# Mutational analysis of a minibinder against a HicB-like antitoxin

The target was a bacterial HicB-like antitoxin domain-containing protein.

Target sequence: MHYPIIIEWGDERTATGIQIPDIPGAVTAGDTFEEAYDAAIEIAQILLQQMETHGLDIPVPTSVSEHRGNPEFSGKGWGMLTI

Starting binder sequence: ESLEELLEELKKARGKDPKEAYALVERVMDVLYEEGFPVLAPILERGFRYFEKKKFNGERVIEALKEFVQLALKIKEKDEQ

Here is the predicted structure of the unmutated complex.
Amino acid sequence: MHYPIIIEWGDERTATGIQIPDIPGAVTAGDTFEEAYDAAIEIAQILLQQMETHGLDIPVPTSVSEHRGNPEFSGKGWGMLTI
Amino acid sequence: ESLEELLEELKKARGKDPKEAYALVERVMDVLYEEGFPVLAPILERGFRYFEKKKFNGERVIEALKEFVQLALKIKEKDEQ
Repeated sequence: MHYPIIIEWGDERTATGIQIPDIPGAVTAGDTFEEAYDAAIEIAQILLQQMETHGLDIPVPTSVSEHRGNPEFSGKGWGMLTI
Repeated sequence: ESLEELLEELKKARGKDPKEAYALVERVMDVLYEEGFPVLAPILERGFRYFEKKKFNGERVIEALKEFVQLALKIKEKDEQ
């Protein structure tokens, strides 16, 4: 499954943040993009597994284009997360 | 404190005070453990070490916490069926 991610780039003093808008509560960070991306994969897998195990619907991935008009996410980086 | 009471408090939080937002992270984590959600709580714990360093917008933190509590409530309702 391919979920869009929102990237807030960090620097030497701030962590890089990643949010997966389609997955409830999926916000994480890391000292590097690679660390934040790996954390995002892990928390997404945990959250989706919990939803499936308890009989909840798995969120359907949206596309980046569906979010570009949202002013809350204006000026952010975008990527994709495959799990 | 119950998940339902915590959600109502989160709905009232403004998120403009970072100290309020960070305190709520700890409270949600504690309640998740107490209510029997030991898998969800570590996700918050992992991110907590970076919230202060990342300087997350308090409103975004509050919104994420609401989503965690709502997910826990959905699981609780499903388990009671």

All structures and effects on binding described here came from computation rather than measurement.

## 1. K54Y and R60F

Binder loop residue K54 hydrogen-bonded to the backbone of target E8 and A15, while R60, in helix 4, paired with target E8 and Q19. The candidate was predicted to bind about as well as the starting design and was not kept. Y54 lay against target A15 and F60 against Q19 and V27, so packing may have compensated for the lost polar bonds.

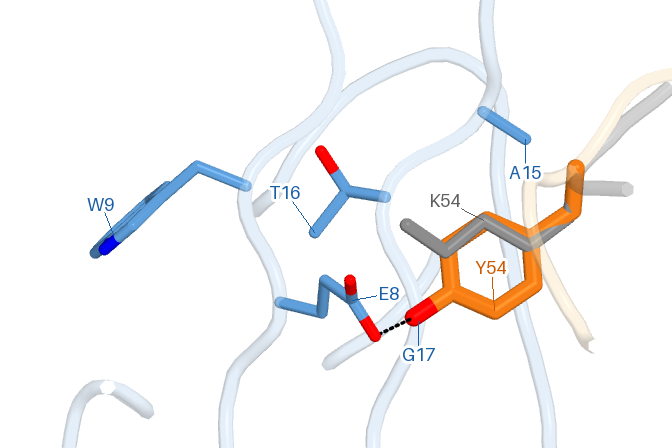
K54Y near target E8 and A15, with the old side chain gray, the new one orange and target residues blue. The close-ups each come from a single predicted structure, whose polar contacts are dashed; some don't hold up in repeat predictions, and the text doesn't count them.

## 2. R60M and K74Y

In helix 4, R60 formed a salt bridge with target E8, and K74 rested on target L56. Against the best design so far, the computed outcome was negative for binding. M60 touched only target V27, and Y74 stayed on L56. Because the previous candidate had tolerated losing the salt bridge, that loss alone seemed an insufficient explanation.

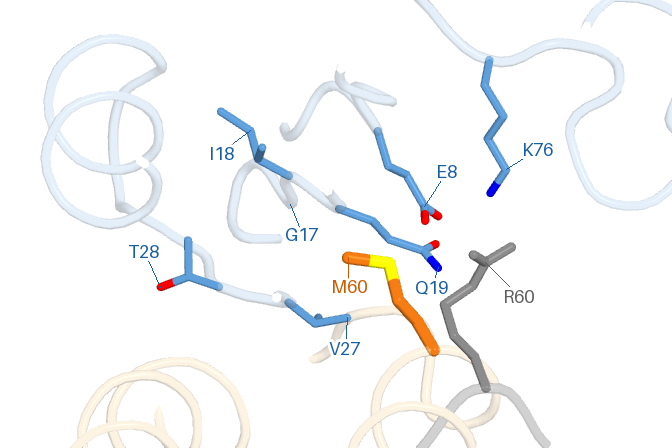
R60M near target E8, Q19 and V27.

## 3. R46N and D79W

R46, in helix 3, touched target A39 and formed a salt bridge with E42, while D79, ending helix 4, hydrogen-bonded to target H54. With both mutations, the binder was modelled as a looser partner. The short, neutral N46 made no lasting contact, and W79 merely lay against H54. Either lost polar interaction could have been responsible.

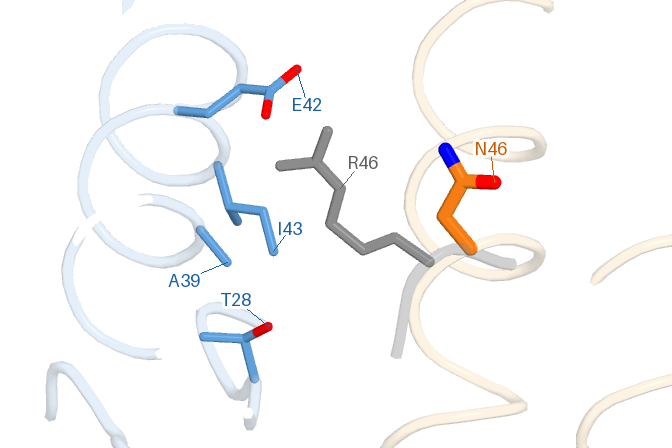
R46N near target A39 and E42.

## 4. L40N and E67K

L40, in helix 3, packed against target Q50, and E67, in helix 4, touched target P24 and hydrogen-bonded to the G25 backbone. Much weaker binding was computed for this pair. The binder shifted, bringing N40 to target E42 and I46, while K67 retained only P24. Binder I43 lost target L47, and binder K53 lost its salt bridge to D31. Replacing leucine with a polar residue may have unsettled the helical packing, although E67K could also have contributed.

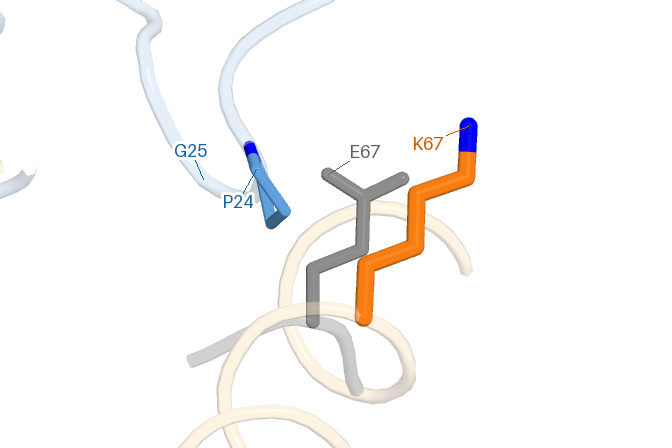
E67K near target P24 and G25.

## 5. F68Y and K78Y

In helix 4, F68 lay against target G25 and K78 against L56. In predicted binding, the candidate was inferior to the best design so far. Y68 added a hydrogen bond to the G25 backbone, and Y78 moved to target H54 and G55. Burying a hydroxyl or leaving L56 might have outweighed the new bond.

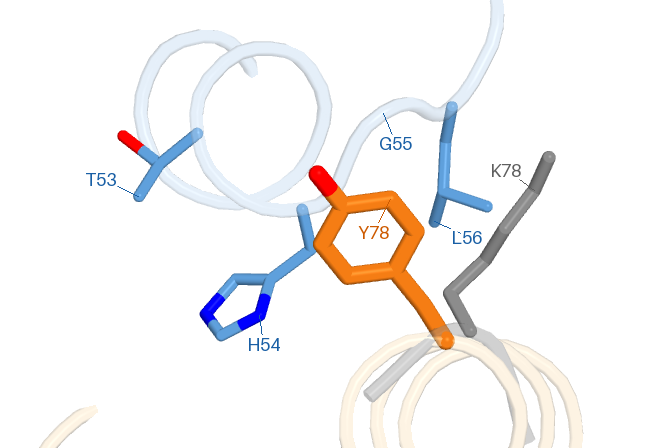
K78Y near target H54, G55 and L56.

## 6. L71A and K78T

Helix 4 residues L71 and K78 packed against target M51 and L56, respectively. Shortening both pushed predicted binding sharply downward. No reliable binding mode emerged, perhaps because the smaller side chains could not cover this nonpolar patch.

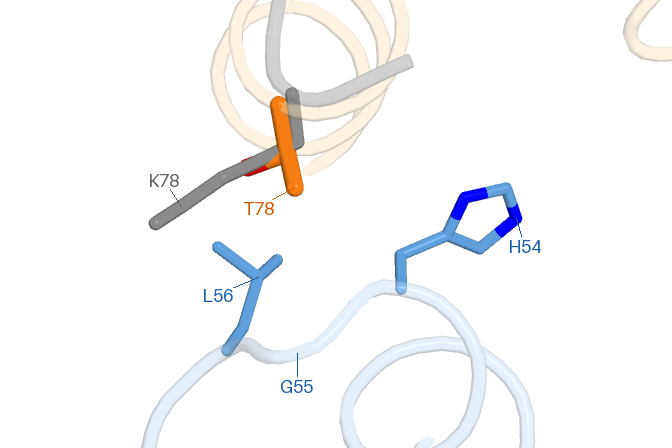
K78T near target H54, G55 and L56.

## 7. K54E and K74M

Loop residue K54 bonded to the target backbone at E8 and A15, and K74 leaned on target L56. The variant was predicted to bind about equally well and was set aside. E54 had no persistent contact, suggesting that the lysine's bonds were dispensable here. M74 still met L56, as suited an unbranched nonpolar chain.

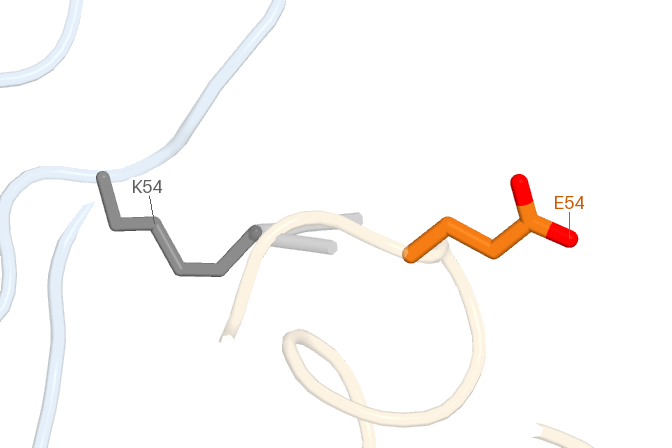
K54E, with the old binder laid onto the new pose and no target residue close enough to draw.

## 8. A64Y and E67P

In helix 4, A64 grazed target G25 and V27, and E67 contacted P24 and the G25 backbone. The computed outcome was flat for binding, and neither mutation was retained. Y64 packed against G25 and V27, whereas P67 kept P24 but lost the hydrogen bond. Binder Y50 also gained contacts, so gains and losses may have cancelled.

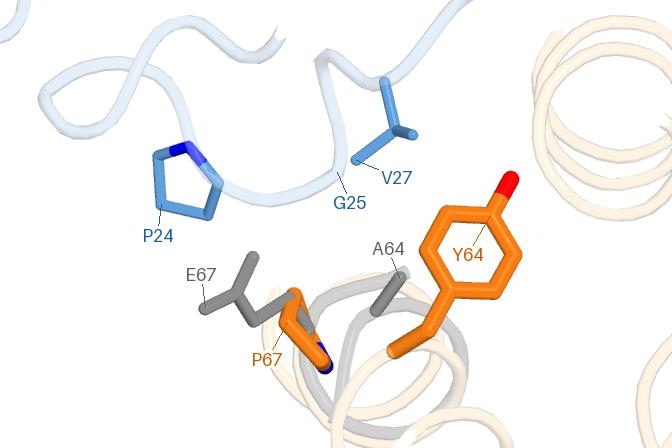
E67P and A64Y near target P24, G25 and V27.

## 9. K54H and D79E

K54 hydrogen-bonded to the backbone of target E8 and A15, and D79 to target H54. The mutated binder was modelled as an essentially unchanged partner and was not adopted. Its new histidine lay along target E8 and A15 to G17, bonding to the G17 backbone. E79 preserved the bond to target H54, presumably because it kept a carboxylate.

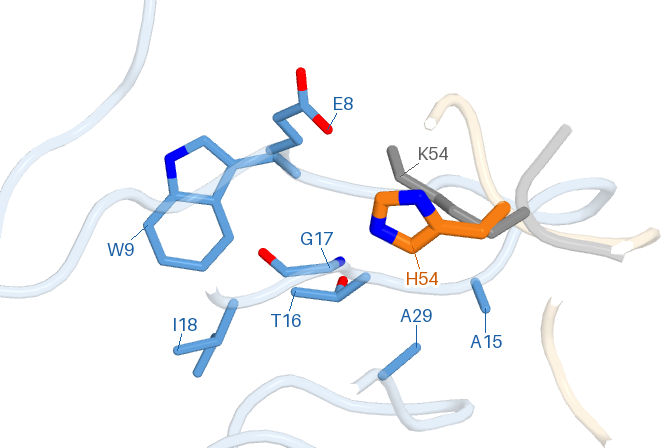
K54H near target E8, A15, T16 and G17.

## 10. L40Q and I75N

L40, in helix 3, packed against target Q50, and I75, in helix 4, against target H54. Far weaker binding was computed, and the binder could not be placed with confidence. Both mutations put amides where hydrocarbon had met the target helix, probably making these surfaces harder to bury.

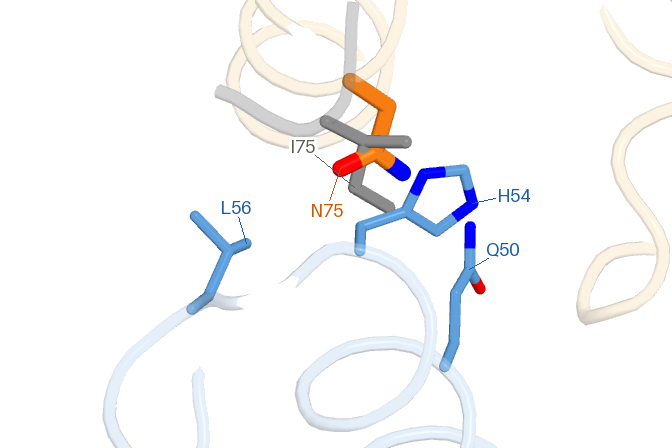
I75N near target Q50, H54 and L56.

## 11. R46K and K54H

R46 paired with target E42, and K54 with the backbone of target E8 and A15. Predicted binding was on par with the best design so far, which stayed in place. K46 kept the salt bridge and touched target I43, while the histidine contacted only target E8. A long, positive side chain appeared sufficient at binder position 46.

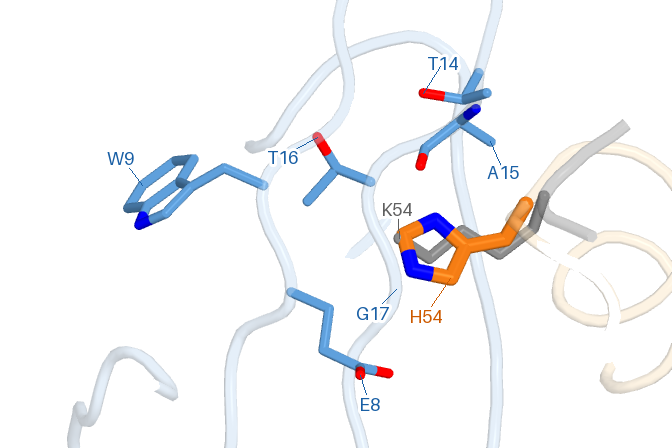
K54H near target E8 and A15.

## 12. E67H and I75Y

In helix 4, E67 engaged target P24 and G25, and I75 rested on target H54. Together, the mutations drove predicted binding steeply downward. No dependable pose was obtained. The rings may have fitted poorly, but there were no contacts to show which was at fault.

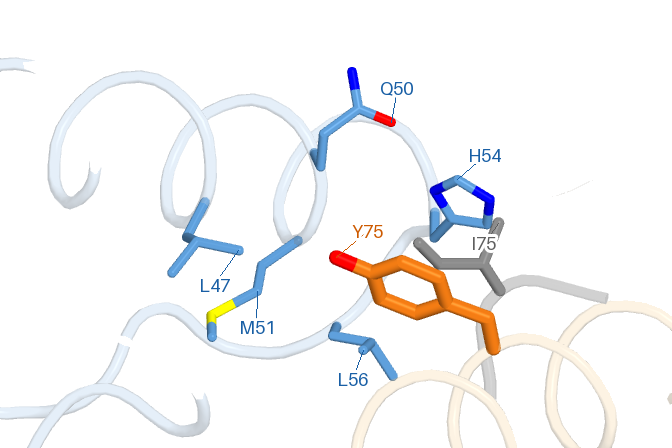
I75Y near target Q50, M51 and H54.

## 13. L40F and R46Y

In helix 3, L40 met target Q50, and R46 met A39 and E42. The variant was expected to bind less well. F40 only brushed target L47 and Q50, and Y46 kept A39 without the salt bridge. Binder R60 and E67 also lost hydrogen bonds. The result was consistent with preferences for leucine's shape at position 40 and positive charge at 46.

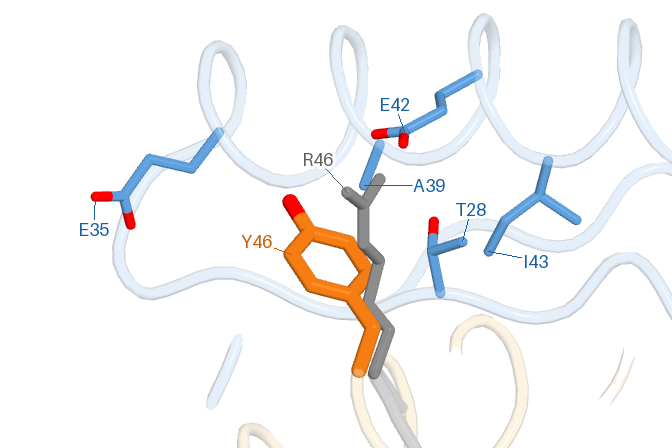
R46Y near target A39 and E42.

## 14. V39N and R60L

Loop residue V39 touched target Q50, and R60 bonded to target E8 and Q19. Relative to the best design so far, the computed outcome was neutral, and the candidate was dropped. N39 stayed on Q50, L60 packed against Q19, and binder G47 gained a backbone hydrogen bond to target A29. Again, the E8 salt bridge seemed replaceable.

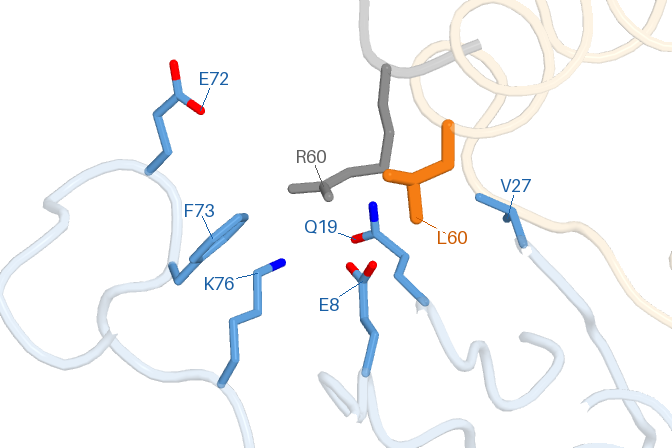
R60L near target E8, Q19 and V27.

## 15. K54H and I75Y

K54 bonded to the backbone of target E8 and A15, and I75 packed against target H54. These mutations were predicted to give the target a looser partner. The new histidine touched target T14 and A15 and bonded to D31, while Y75 spread across target Q50, M51, H54 and L56. Since K54H had been tolerated in other pairs, I75Y was the likelier cause, despite its broader contact.

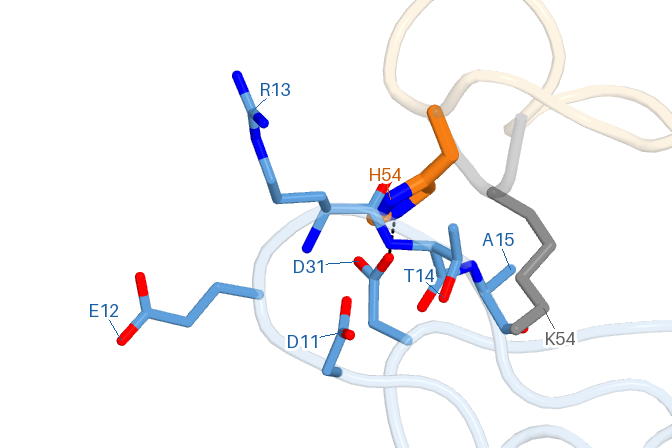
K54H near target T14, A15 and D31, with the old binder laid onto the new pose.

## 16. Y50R and E67Q

Loop residue Y50 covered target A15, A29 and G30 and hydrogen-bonded to E35, while E67 engaged target P24 and G25. Tighter binding was computed, and this became the best design so far. Q67 preserved the glutamate's contacts without its charge, whereas R50 made no stable contact. Binder G47 formed a backbone hydrogen bond with target A29, and F48 reached V27, although K53 lost its salt bridge to D31 and K74 left L56. Removing the tyrosine may have let helix 3 settle against the target strand, and the added net positive charge may have suited this acidic target.

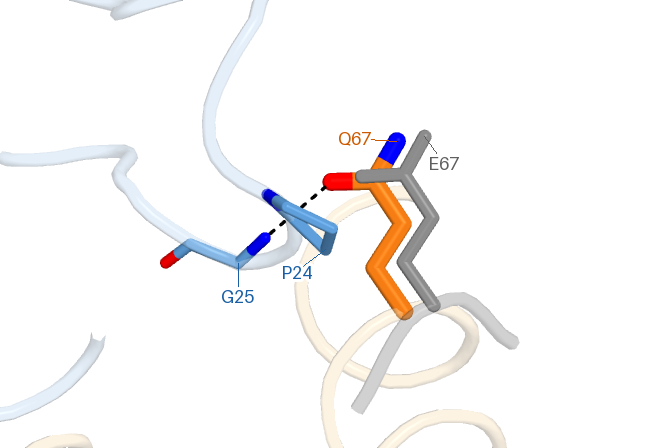
E67Q near target P24 and G25.

## 17. I43L and K55W

In the design carrying Y50R and E67Q, helix 3 residue I43 packed against target I43, I46 and L47. Loop residue K55 made backbone hydrogen bonds with target R13 and A15, its charge close to that of R13. The candidate was superior in predicted binding, and both mutations were carried forward. L43 kept the same partners, while W55 hydrogen-bonded to target E8 and covered A15, G17, V27 and A29. Burial of this strand surface and relief of charge repulsion were plausible reasons, though a contribution from I43L could not be excluded.

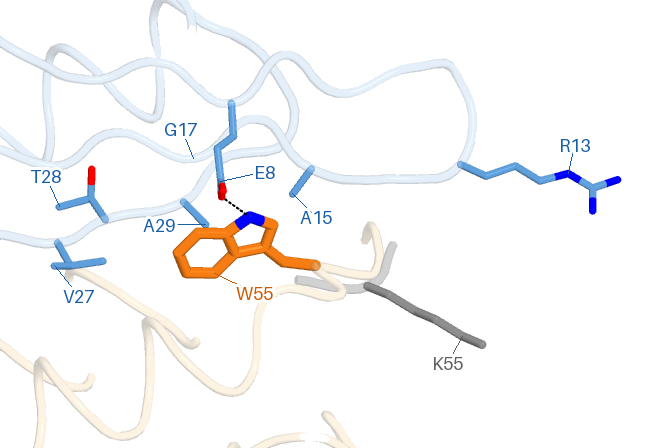
K55W near target E8, R13, A15, V27 and A29.

## 18. R60K and E63K

In helix 4 of the updated design, R60 hydrogen-bonded to target Q19, and E63 had no regular partner. The pair left predicted binding roughly where it was and was not kept. K60 retained Q19 and formed a salt bridge with target E8, and K63 formed one with E72. Water may have competed with these ion pairs, limiting their value.

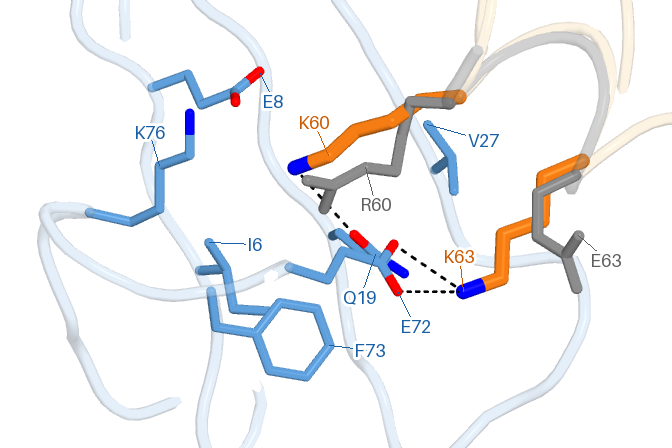
R60K and E63K near target E8, Q19 and E72.

## 19. K53I and W55Y

In the binder loop, K53 touched target E12 to A15 and hydrogen-bonded with D11 and D31, while W55 covered the target strands. The variant was predicted to bind better and replaced the best design so far. I53 made no sustained contact, and Y55 formed a backbone hydrogen bond with target A15. Binder K54 took over contacts with target D11, E12 and R13, while F51 left the interface. The loop apparently rearranged, but the contacts did not clearly explain the gain.

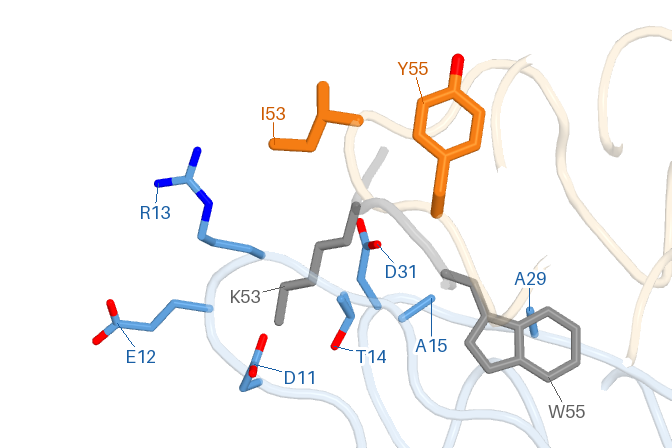
W55Y and K53I near target D11, R13, A15 and D31.

## Final design and target preferences

The best design overall was candidate 19, carrying I43L, Y50R, K53I, K55Y and E67Q. It had a confidently modelled interface and was predicted to bind far better than the starting design.

Final binder sequence: ESLEELLEELKKARGKDPKEAYALVERVMDVLYEEGFPVLAPLLERGFRRFEIKYFNGERVIEALKQFVQLALKIKEKDEQ

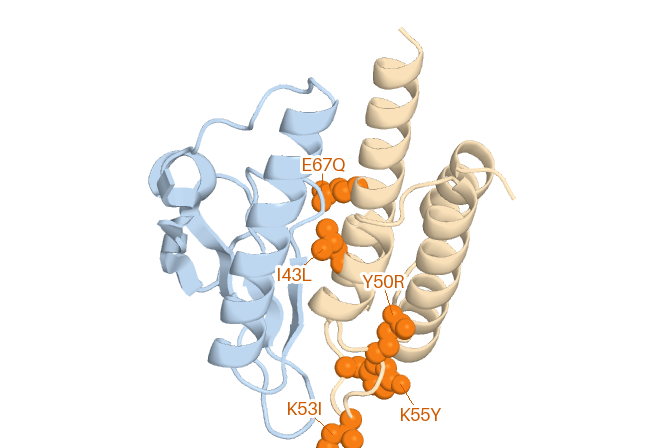
The final complex, with the target pale blue, the binder pale orange and side chains that differ from the start as orange spheres.

Along the target helix, the predictions favored medium-sized aliphatic side chains: leucine or isoleucine at binder position 43 against target I43, I46 and L47, with L40 on Q50, L71 on M51 and I75 on H54. They also favored arginine or lysine at binder position 46 opposite target E42, and an acid at 79 beside target H54.

At the target strands and nearby loops, the favored arrangement had binder G47 and Y55 bonding backbone to backbone with target A29 and A15. Binder F48, F56 and F68 supplied aromatic packing, and Q67 bonded to the G25 backbone. Binder positions 54 and 60 accepted varied side chains, and extra salt bridges brought no predicted benefit.

The predictions disfavored candidates with amides or rings at binder positions 40 and 75, neutral residues at 46, lysine or histidine at 67, or replacements for L71 or K78. Because mutations were always tested in pairs, these preferences for individual positions remained inferences.